The binder covers a largely helical surface of a nucleotidyltransferase domain protein from Leptospira wolbachii, taking in a short loop between helices and the edge of a neighbouring strand. It is an antibody Fv, with chains VH and VL. All structures and binding effects here come from computation, not experiment.

Target sequence: MAGLFFFQNRDVLKMIQNEIKEKLRQIAKSHEKDGLEIIGYFGSFATNSENNKSDLDVLFRTTKIAADKYPGWKIFNLYEEVRKELEEEFKLKVDLADIDALTEIGKKYIIPSVVYV

Starting Fv: VH: DVQLQESGPSLVKPSQTLSLTCSVTGDFSTFTYWSWIRKFPGNRLEYMGYVNAKDYTHYNPSLKSRISITRDTSKNQYYLDLNSVTTEDTATYYCANGPLEYWGQGTLVTVSA VL: DIVLTQSPATLSVTPGNSVSLSCRASQSVDTYLHWYQQKSHESPRLLIKAASTRLSGIPSRFSGSGSGTDFTLSINSVETEDFGMYFCQQSETYPLTFGGGTKLEIK

Backbone model:
């Protein structure tokens, strides 16, 4: 997704956001069996304030499938697998945030800015 | 840091329900679920189960339908109910976070007539 | 259930010497094997997670190794504060299970 800054027209930005959503949906689909759901993205890409060093911030949640399949520390192997797949797909650094692990401050600033998939 | 503390009766009669409370204070880690573990005389540890922020539960099959783990979100409290206890349920009961990184201090519960 | 077998049951050692504690799983737990210390009248304390990752604040004389079914906790130059019970615990699958423990005691 390098070069988003060359597309400052509102219609073009909408097209790029749809590409981000579609790629997120494809990766989320492949992990339904693991119980990981992608809610959307937030941060600079969601507010169209990204630069060439911006991370893609992805909001996710886990289901009972994940809770049962990945006890304790094992769940972080799933998170790392998904993060690496997203980084390969988008060719940029990706940060994952679990909606259920957000602090109250995190909820206040993250939830309103989410672009939902 | 997270602090956990167990509370409840230290003596329970056979056939009754053992009920314990875990009170959690401080900042949580990235884990949003809580577990109960017990330690029998003779140093045997048994994982009992968990409850998470979405009220998903998992119970050790060894406890069958005798166990219930619930929570009260308004109080940051987590509850263990173990039905129909026998003297074999005498143990020190611990609550802990999901990956068993932070433990309460434990409470000894004796089941005796 | 995954059975974890710890050996020896009791290990007597003179302070300053090094020891190794064994944990063997009845089936592979990959690296999801964790080590705890429990002293008298205290709660278990996590020492090593994921076979070899030492937690913050744990002295460097503690180290863990292994994968699959065979795991080792090593204590180089045992100190008097190290005596107590040591448990391994697996989180490959539920129910989480613990080993029977190794008692480390002064010789």
């Amino acid at each position: 997704m390098a070069g988003l800054f060359f597309f400052q027209n509102r219609d073009v930005l909408k097209m790029i956001q749809n590409e981000i959503k579609e790629k997120l949906r494809q990766i989320a689909k492949s992990h339904e069996k693991d119980g990981l759901e992608i809610i959307g993205y937030f941060g600079s890409f969601a507010t169209n304030s990204e630069n060439n060093k911006s991370d893609l911030d992805v909001l996710f949640r886990t289901t009972k499938i994940a809770a049962d399949k990945y006890p304790g520390w094992k769940i972080f192997n799933l998170y790392e697998e998904v993060r690496k797949e997203l980084e390969e797909e988008f060719k940029l650094k990706v940060d994952l945030a679990d909606i259920d692990a957000l602090t109250e401050i995190g909820k206040k600033y993250i939830i309103p800015s989410v672009v939902y998939v | 840091d997270v602090q956990l503390q167990e509370s409840g009766p230290s003596l329970v009669k056979p056939s009754q329900t053992l009920s314990l409370t875990c009170s959690v204070t401080g900042d949580f880690s990235t884990f949003t679920y809580w577990s109960w573990i017990r330690k029998f005389p003779g140093n045997r540890l048994e994982y009992m189960g968990y409850v998470n922020a979405k009220d998903y539960t998992h119970y050790n099959p060894s406890l069958k339908s005798r166990i219930s783990i619930t929570r009260d979100t308004s109080k940051n409290q987590y509850y263990l109910d173990l039905n129909s206890v026998t003297t074999e349920d005498t143990a020190t009961y611990y609550c802990a976070n999901g990956p068993l990184e932070y433990w309460g201090q434990g409470t000894l519960v004796t089941v005796s007539a | 259930d995954i059975v974890l077998t710890q050996s020896p049951a009791t290990l007597s050692v003179t302070p300053g010497n090094s020891v190794s504690l064994s944990c063997r799983a009845s089936q592979s737990v990959d690296t999801y094997l964790h080590w705890y210390q429990q002293k008298s009248h205290e709660s278990p304390r996590l020492l090593i997670k994921a076979a070899s990752t030492r937690l913050s604040g744990i002295p460097s004389r503690f180290s863990g190794s292994g994968s699959g079914t065979d795991f080792t906790l090593s204590i180089n130059s045992v100190e008097t504060e190290d005596f107590g019970m040591y448990f391994c615990q697996q989180s490959e699958t539920y129910p989480l299970t613990f080993g029977g423990g190794t008692k480390l005691e002064i010789k």

Numbering runs sequentially along each chain. Binder residues carry VH or VL; unmarked residues are the target's. Each mutant is compared with the parent sequence, the best design so far, which stays unchanged unless a swap is kept.

Problem: What does VL T93D, in CDR-L3, do to the starting design?

Solution: Predicted binding is weaker. VL T93 only grazes P71, and the mutant cannot be placed reliably on the target. So marginal a contact does not explain the loss.

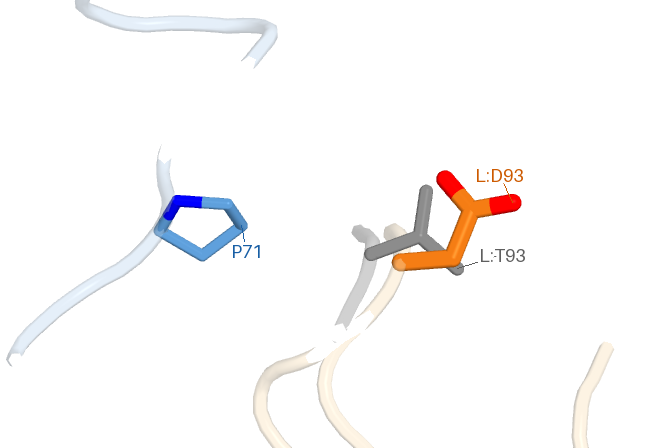
VL T93D overlaid on the parent's pose near P71, with the old side chain gray, the new one orange and target residues blue. Throughout, dashed lines are the polar contacts of just the one model drawn; the description keeps to bonds found in a majority of the models.

Problem: How does VH Y33R+Y56F+T57I, spanning CDR-H1 and CDR-H2, fare?

Solution: It is predicted to stabilize the complex and becomes the parent sequence. VH Y33 hydrogen-bonded to the backbone of G72; arginine instead bonds to the backbone of Y70 and lies against I75. VH F56 keeps the tyrosine's contacts with T63 and K64 and adds A67. VH I57 retains the main-chain hydrogen bond to K64. Nearby, VH H58 gains contact with D68, while VH Y50 loses its bond to D68 and VL L96 leaves P71. Arginine's reach and snugger ring packing may both help, but this mutant cannot separate them.

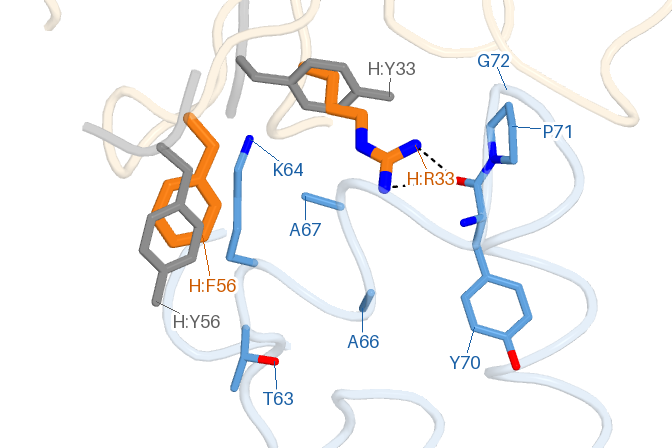
VH Y33R and VH Y56F beside T63, K64, A67, Y70 and G72.

Problem: What follows from VH K54Y in CDR-H2?

Solution: Predicted binding is much weaker. The lysine, though close to positively charged R61, forms a salt bridge with D100 and a hydrogen bond to the backbone of T62. Tyrosine yields no dependable pose, perhaps because a rigid, neutral ring cannot replace a flexible, positive chain beside D100.

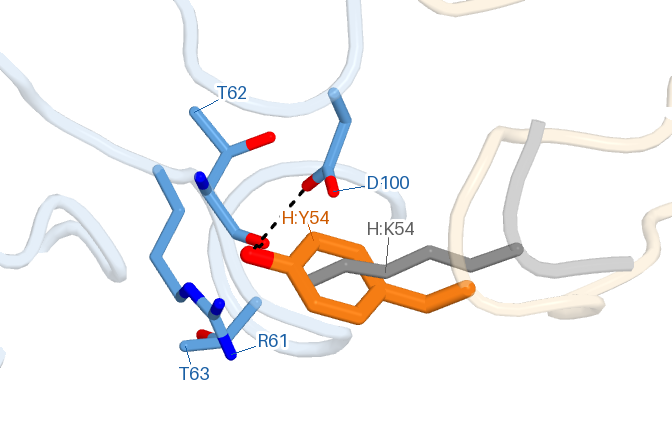
VH K54Y with R61, T62 and D100.

Problem: Consider VH A53Y with VL K49F+S91I, in CDR-H2, the VL framework and CDR-L3. What happens?

Solution: The combination is predicted to be strongly deleterious. In the parent, VH A53 just brushes D100, VL K49 rests on W73 and VL S91 on P71. Each replacement is bulkier and could crowd its neighbours, but the binding mode is uncertain and no single swap can be blamed.

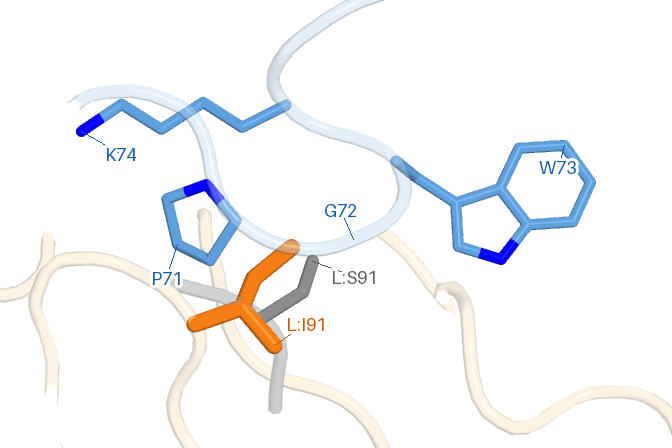
VL S91I beside P71, G72, W73 and K74.

Problem: What is the effect of VH F56D+H58V in CDR-H2 together with VL Y94M in CDR-L3?

Solution: These swaps are expected to reduce affinity sharply. They remove the rings that cover T63, K64 and A67 (VH F56), hydrogen-bond to D68 (VH H58) and lean on P71 (VL Y94). No clear pose emerges, and the cost could come from any of them.

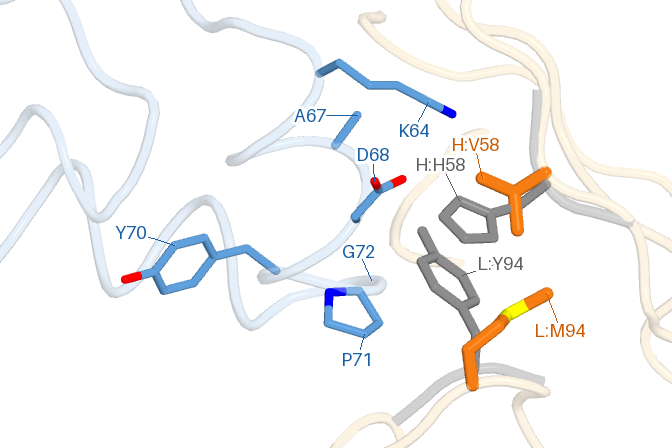
VL Y94M and VH H58V overlaid on the parent's pose near A67, D68 and P71.

Problem: And VL Y94D alone?

Solution: It is predicted to destabilize the complex greatly. The tyrosine ring sits against P71, a favourable pairing for aromatics. Aspartate, whose placement is unresolved, probably forfeits that packing and brings negative charge toward D68.

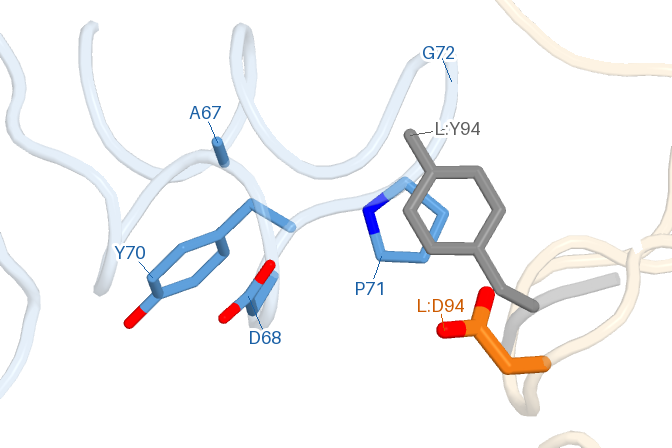
VL Y94D overlaid on the parent's pose near D68 and P71.

Problem: How does VH G98I, in CDR-H3, compare with the parent?

Solution: Its predicted binding is far weaker, with no trustworthy pose. VH G98 lightly touches G72. A branched side chain may not fit there, or the loop may need glycine's backbone freedom.

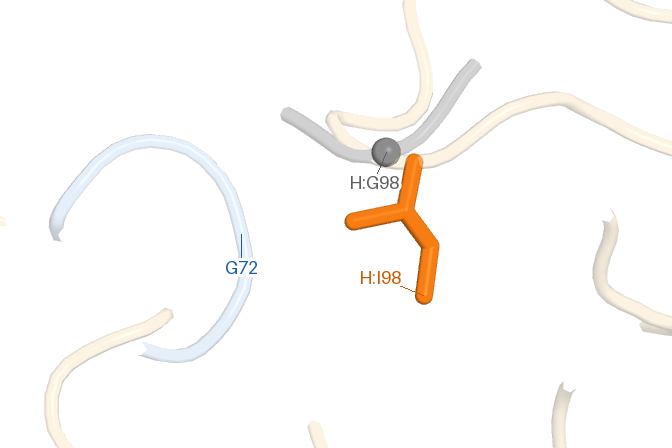
VH G98I next to G72.

Problem: What comes of VH Y50N, in CDR-H2, combined with VL K49R+Y94P?

Solution: A large drop in affinity is expected. By now VH Y50 hydrogen-bonds to the backbone of A67, while VL K49 lies on W73 and VL Y94 on P71. The mutant's contacts are uncertain. Losing the tyrosines is a plausible cause, and the conservative arginine swap cannot be judged separately.

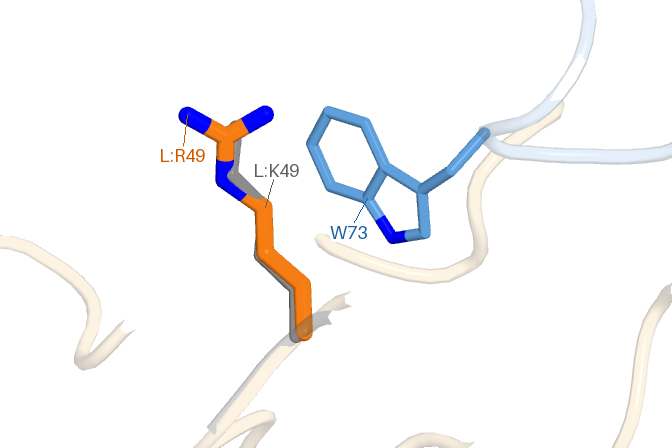
VL K49R overlaid on the parent's pose beside W73.

Problem: What does VL Y32R do in CDR-L1?

Solution: It is predicted to be highly deleterious. The tyrosine lies along K74 and N77 and hydrogen-bonds to N77. Arginine gives no settled pose; it presumably loses the ring's packing and sets like charge beside K74.

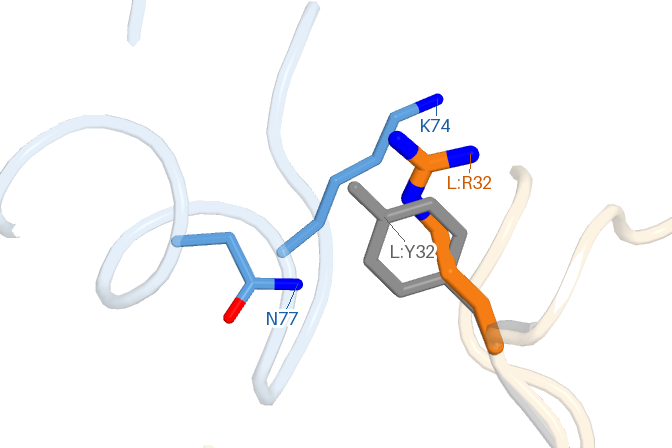
VL Y32R overlaid on the parent's pose with K74 and N77.

Problem: How does VH R33I+I57Y+P99M, with a swap in each VH CDR, turn out?

Solution: The complex is predicted to be much less stable, and its arrangement is unclear. Isoleucine cannot make the side-chain hydrogen bond from VH R33 to Y70. VH P99 nestles against G72, W73 and F76, with a backbone hydrogen bond to W73, and methionine may loosen that loop. VH I57 binds K64 through its main chain, which tyrosine could also do. The individual effects remain unknown.

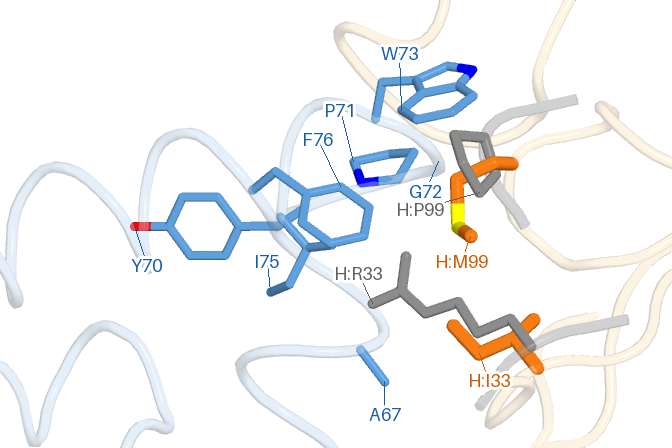
VH P99M and VH R33I among Y70, G72, W73, I75 and F76.

Problem: What about VL S91V by itself?

Solution: Predicted binding becomes much weaker. Serine fits against P71, whereas the valine mutant cannot be positioned with confidence. Together with the earlier isoleucine mutant, this suggests that a branched, nonpolar side chain suits this spot poorly.

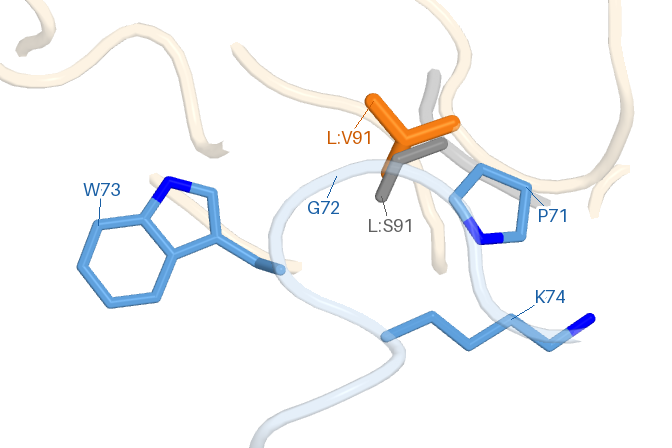
VL S91V near P71, G72 and W73.

Problem: What results from VH F56E?

Solution: The swap is expected to reduce affinity substantially, and leaves the pose in doubt. Although glutamate might seem a partner for K64, the phenylalanine packs across T63, K64 and A67. That patch apparently prefers a broad ring to an acid, consistent with the earlier aspartate mutant.

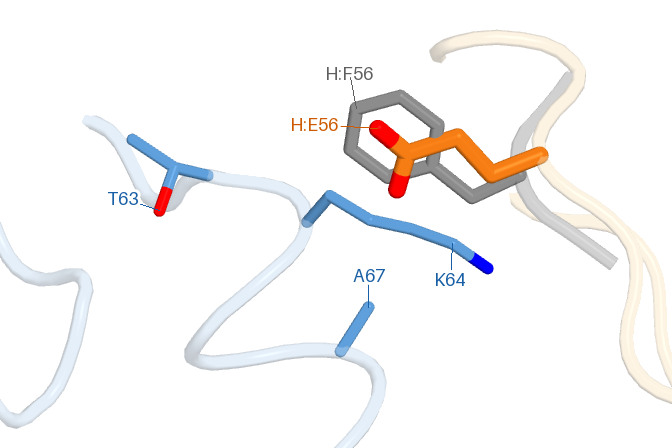
VH F56E overlaid on the parent's pose with T63, K64 and A67.

Problem: What happens when VH R33E reverses a charge in CDR-H1?

Solution: This is predicted to destabilize the complex severely. Arginine touches I75 and probably donates its hydrogen bond to the carbonyl of Y70. Glutamate, for which no reliable pose appears, is shorter and normally only accepts hydrogen bonds.

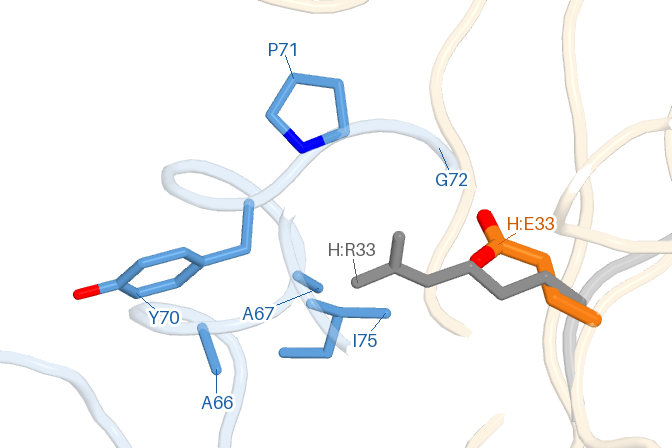
VH R33E overlaid on the parent's pose near Y70 and I75.

Problem: How does VH K54R fare?

Solution: Predicted binding is much stronger, and the swap is carried forward. Arginine keeps the hydrogen bond to the backbone of T62 and the packing on D100, and now also lies against R61 despite their like charges. The lysine's salt bridge is no longer seen. VH A53 settles onto D100, and VL Y94 touches D68 and bonds to the backbone of A67. The gain may therefore reflect packing by the flat guanidinium group and better seating overall.

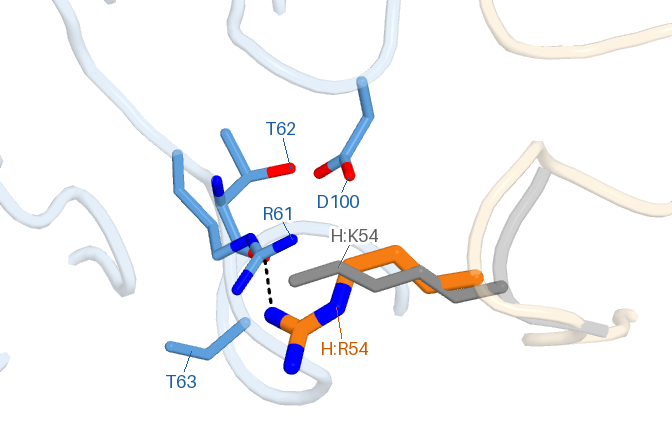
VH K54R with R61, T62 and D100.

Problem: What does VL S91D do in this parent?

Solution: It is expected to enhance affinity and joins the parent sequence. Serine touched only P71; aspartate also reaches G72 and W73 and hydrogen-bonds to the backbone of W73. A carboxylate can accept a bond from an exposed amide at the start of a helix, which valine and isoleucine side chains cannot.

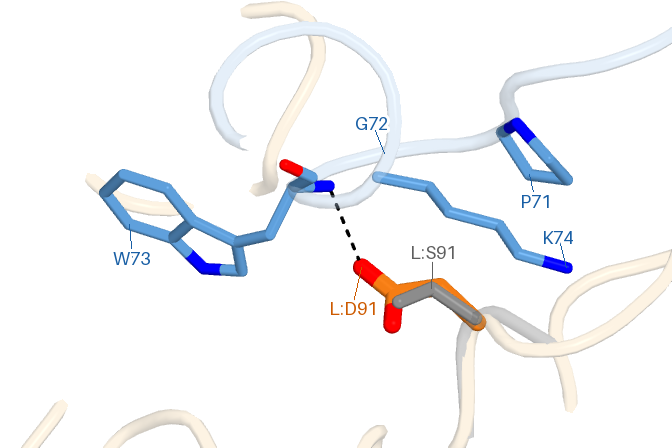
VL S91D against P71, G72 and W73.

Problem: What is the effect of VH R33Y+R54K with VL D91S, which restores those positions to their starting residues?

Solution: The reversal is predicted to be strongly deleterious, with no convincing pose. It removes the side chains that bond to Y70, pack on R61 and bond to W73. This agrees with the earlier single-swap gains at VH 54 and VL 91, though it does not apportion the loss.

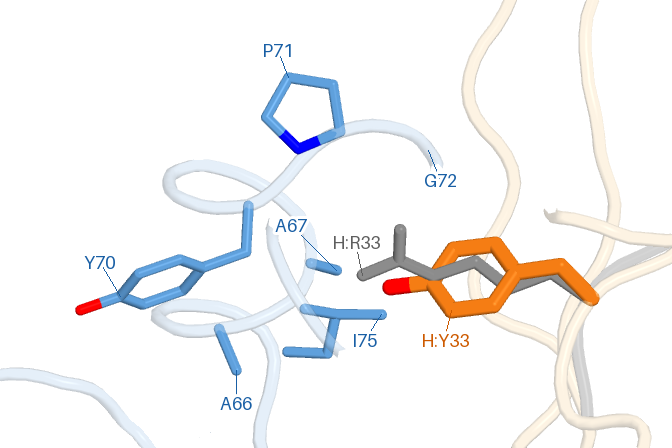
VH R33Y overlaid on the parent's pose near Y70, G72 and I75.

The best design overall carries VH Y33R+K54R+Y56F+T57I and VL S91D. Its interface is modelled with confidence, and its predicted binding is far stronger than that of the starting Fv.

Final Fv: VH: DVQLQESGPSLVKPSQTLSLTCSVTGDFSTFTRWSWIRKFPGNRLEYMGYVNARDFIHYNPSLKSRISITRDTSKNQYYLDLNSVTTEDTATYYCANGPLEYWGQGTLVTVSA VL: DIVLTQSPATLSVTPGNSVSLSCRASQSVDTYLHWYQQKSHESPRLLIKAASTRLSGIPSRFSGSGSGTDFTLSINSVETEDFGMYFCQQDETYPLTFGGGTKLEIK

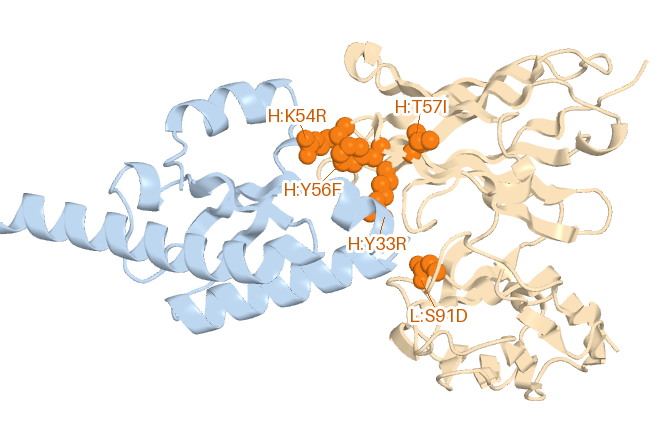
The final complex, with the target pale blue, the binder pale orange and side chains that differ from the start as orange spheres.

For this target, the predictions favor a binder that wraps the stretch from Y70 to N77 and hydrogen-bonds to its exposed backbone, with arginine at VH 33 reaching Y70 and aspartate at VL 91 reaching W73. VH P99, VH E101, VL H34 and VL K49 surround the W73 side chain, though none was varied alone. Beside R61, T62 and D100, they favor a long, positive side chain at VH 54, arginine over lysine. Aromatic rings suit VH 56 over T63, K64 and A67, VL 94 against P71, and VL 32 along K74 and N77.

They disfavor acids at VH 33, VH 56, VL 93 and VL 94, arginine at VL 32, tyrosine at VH 54, and branched nonpolar residues at VL 91 or in place of VH G98.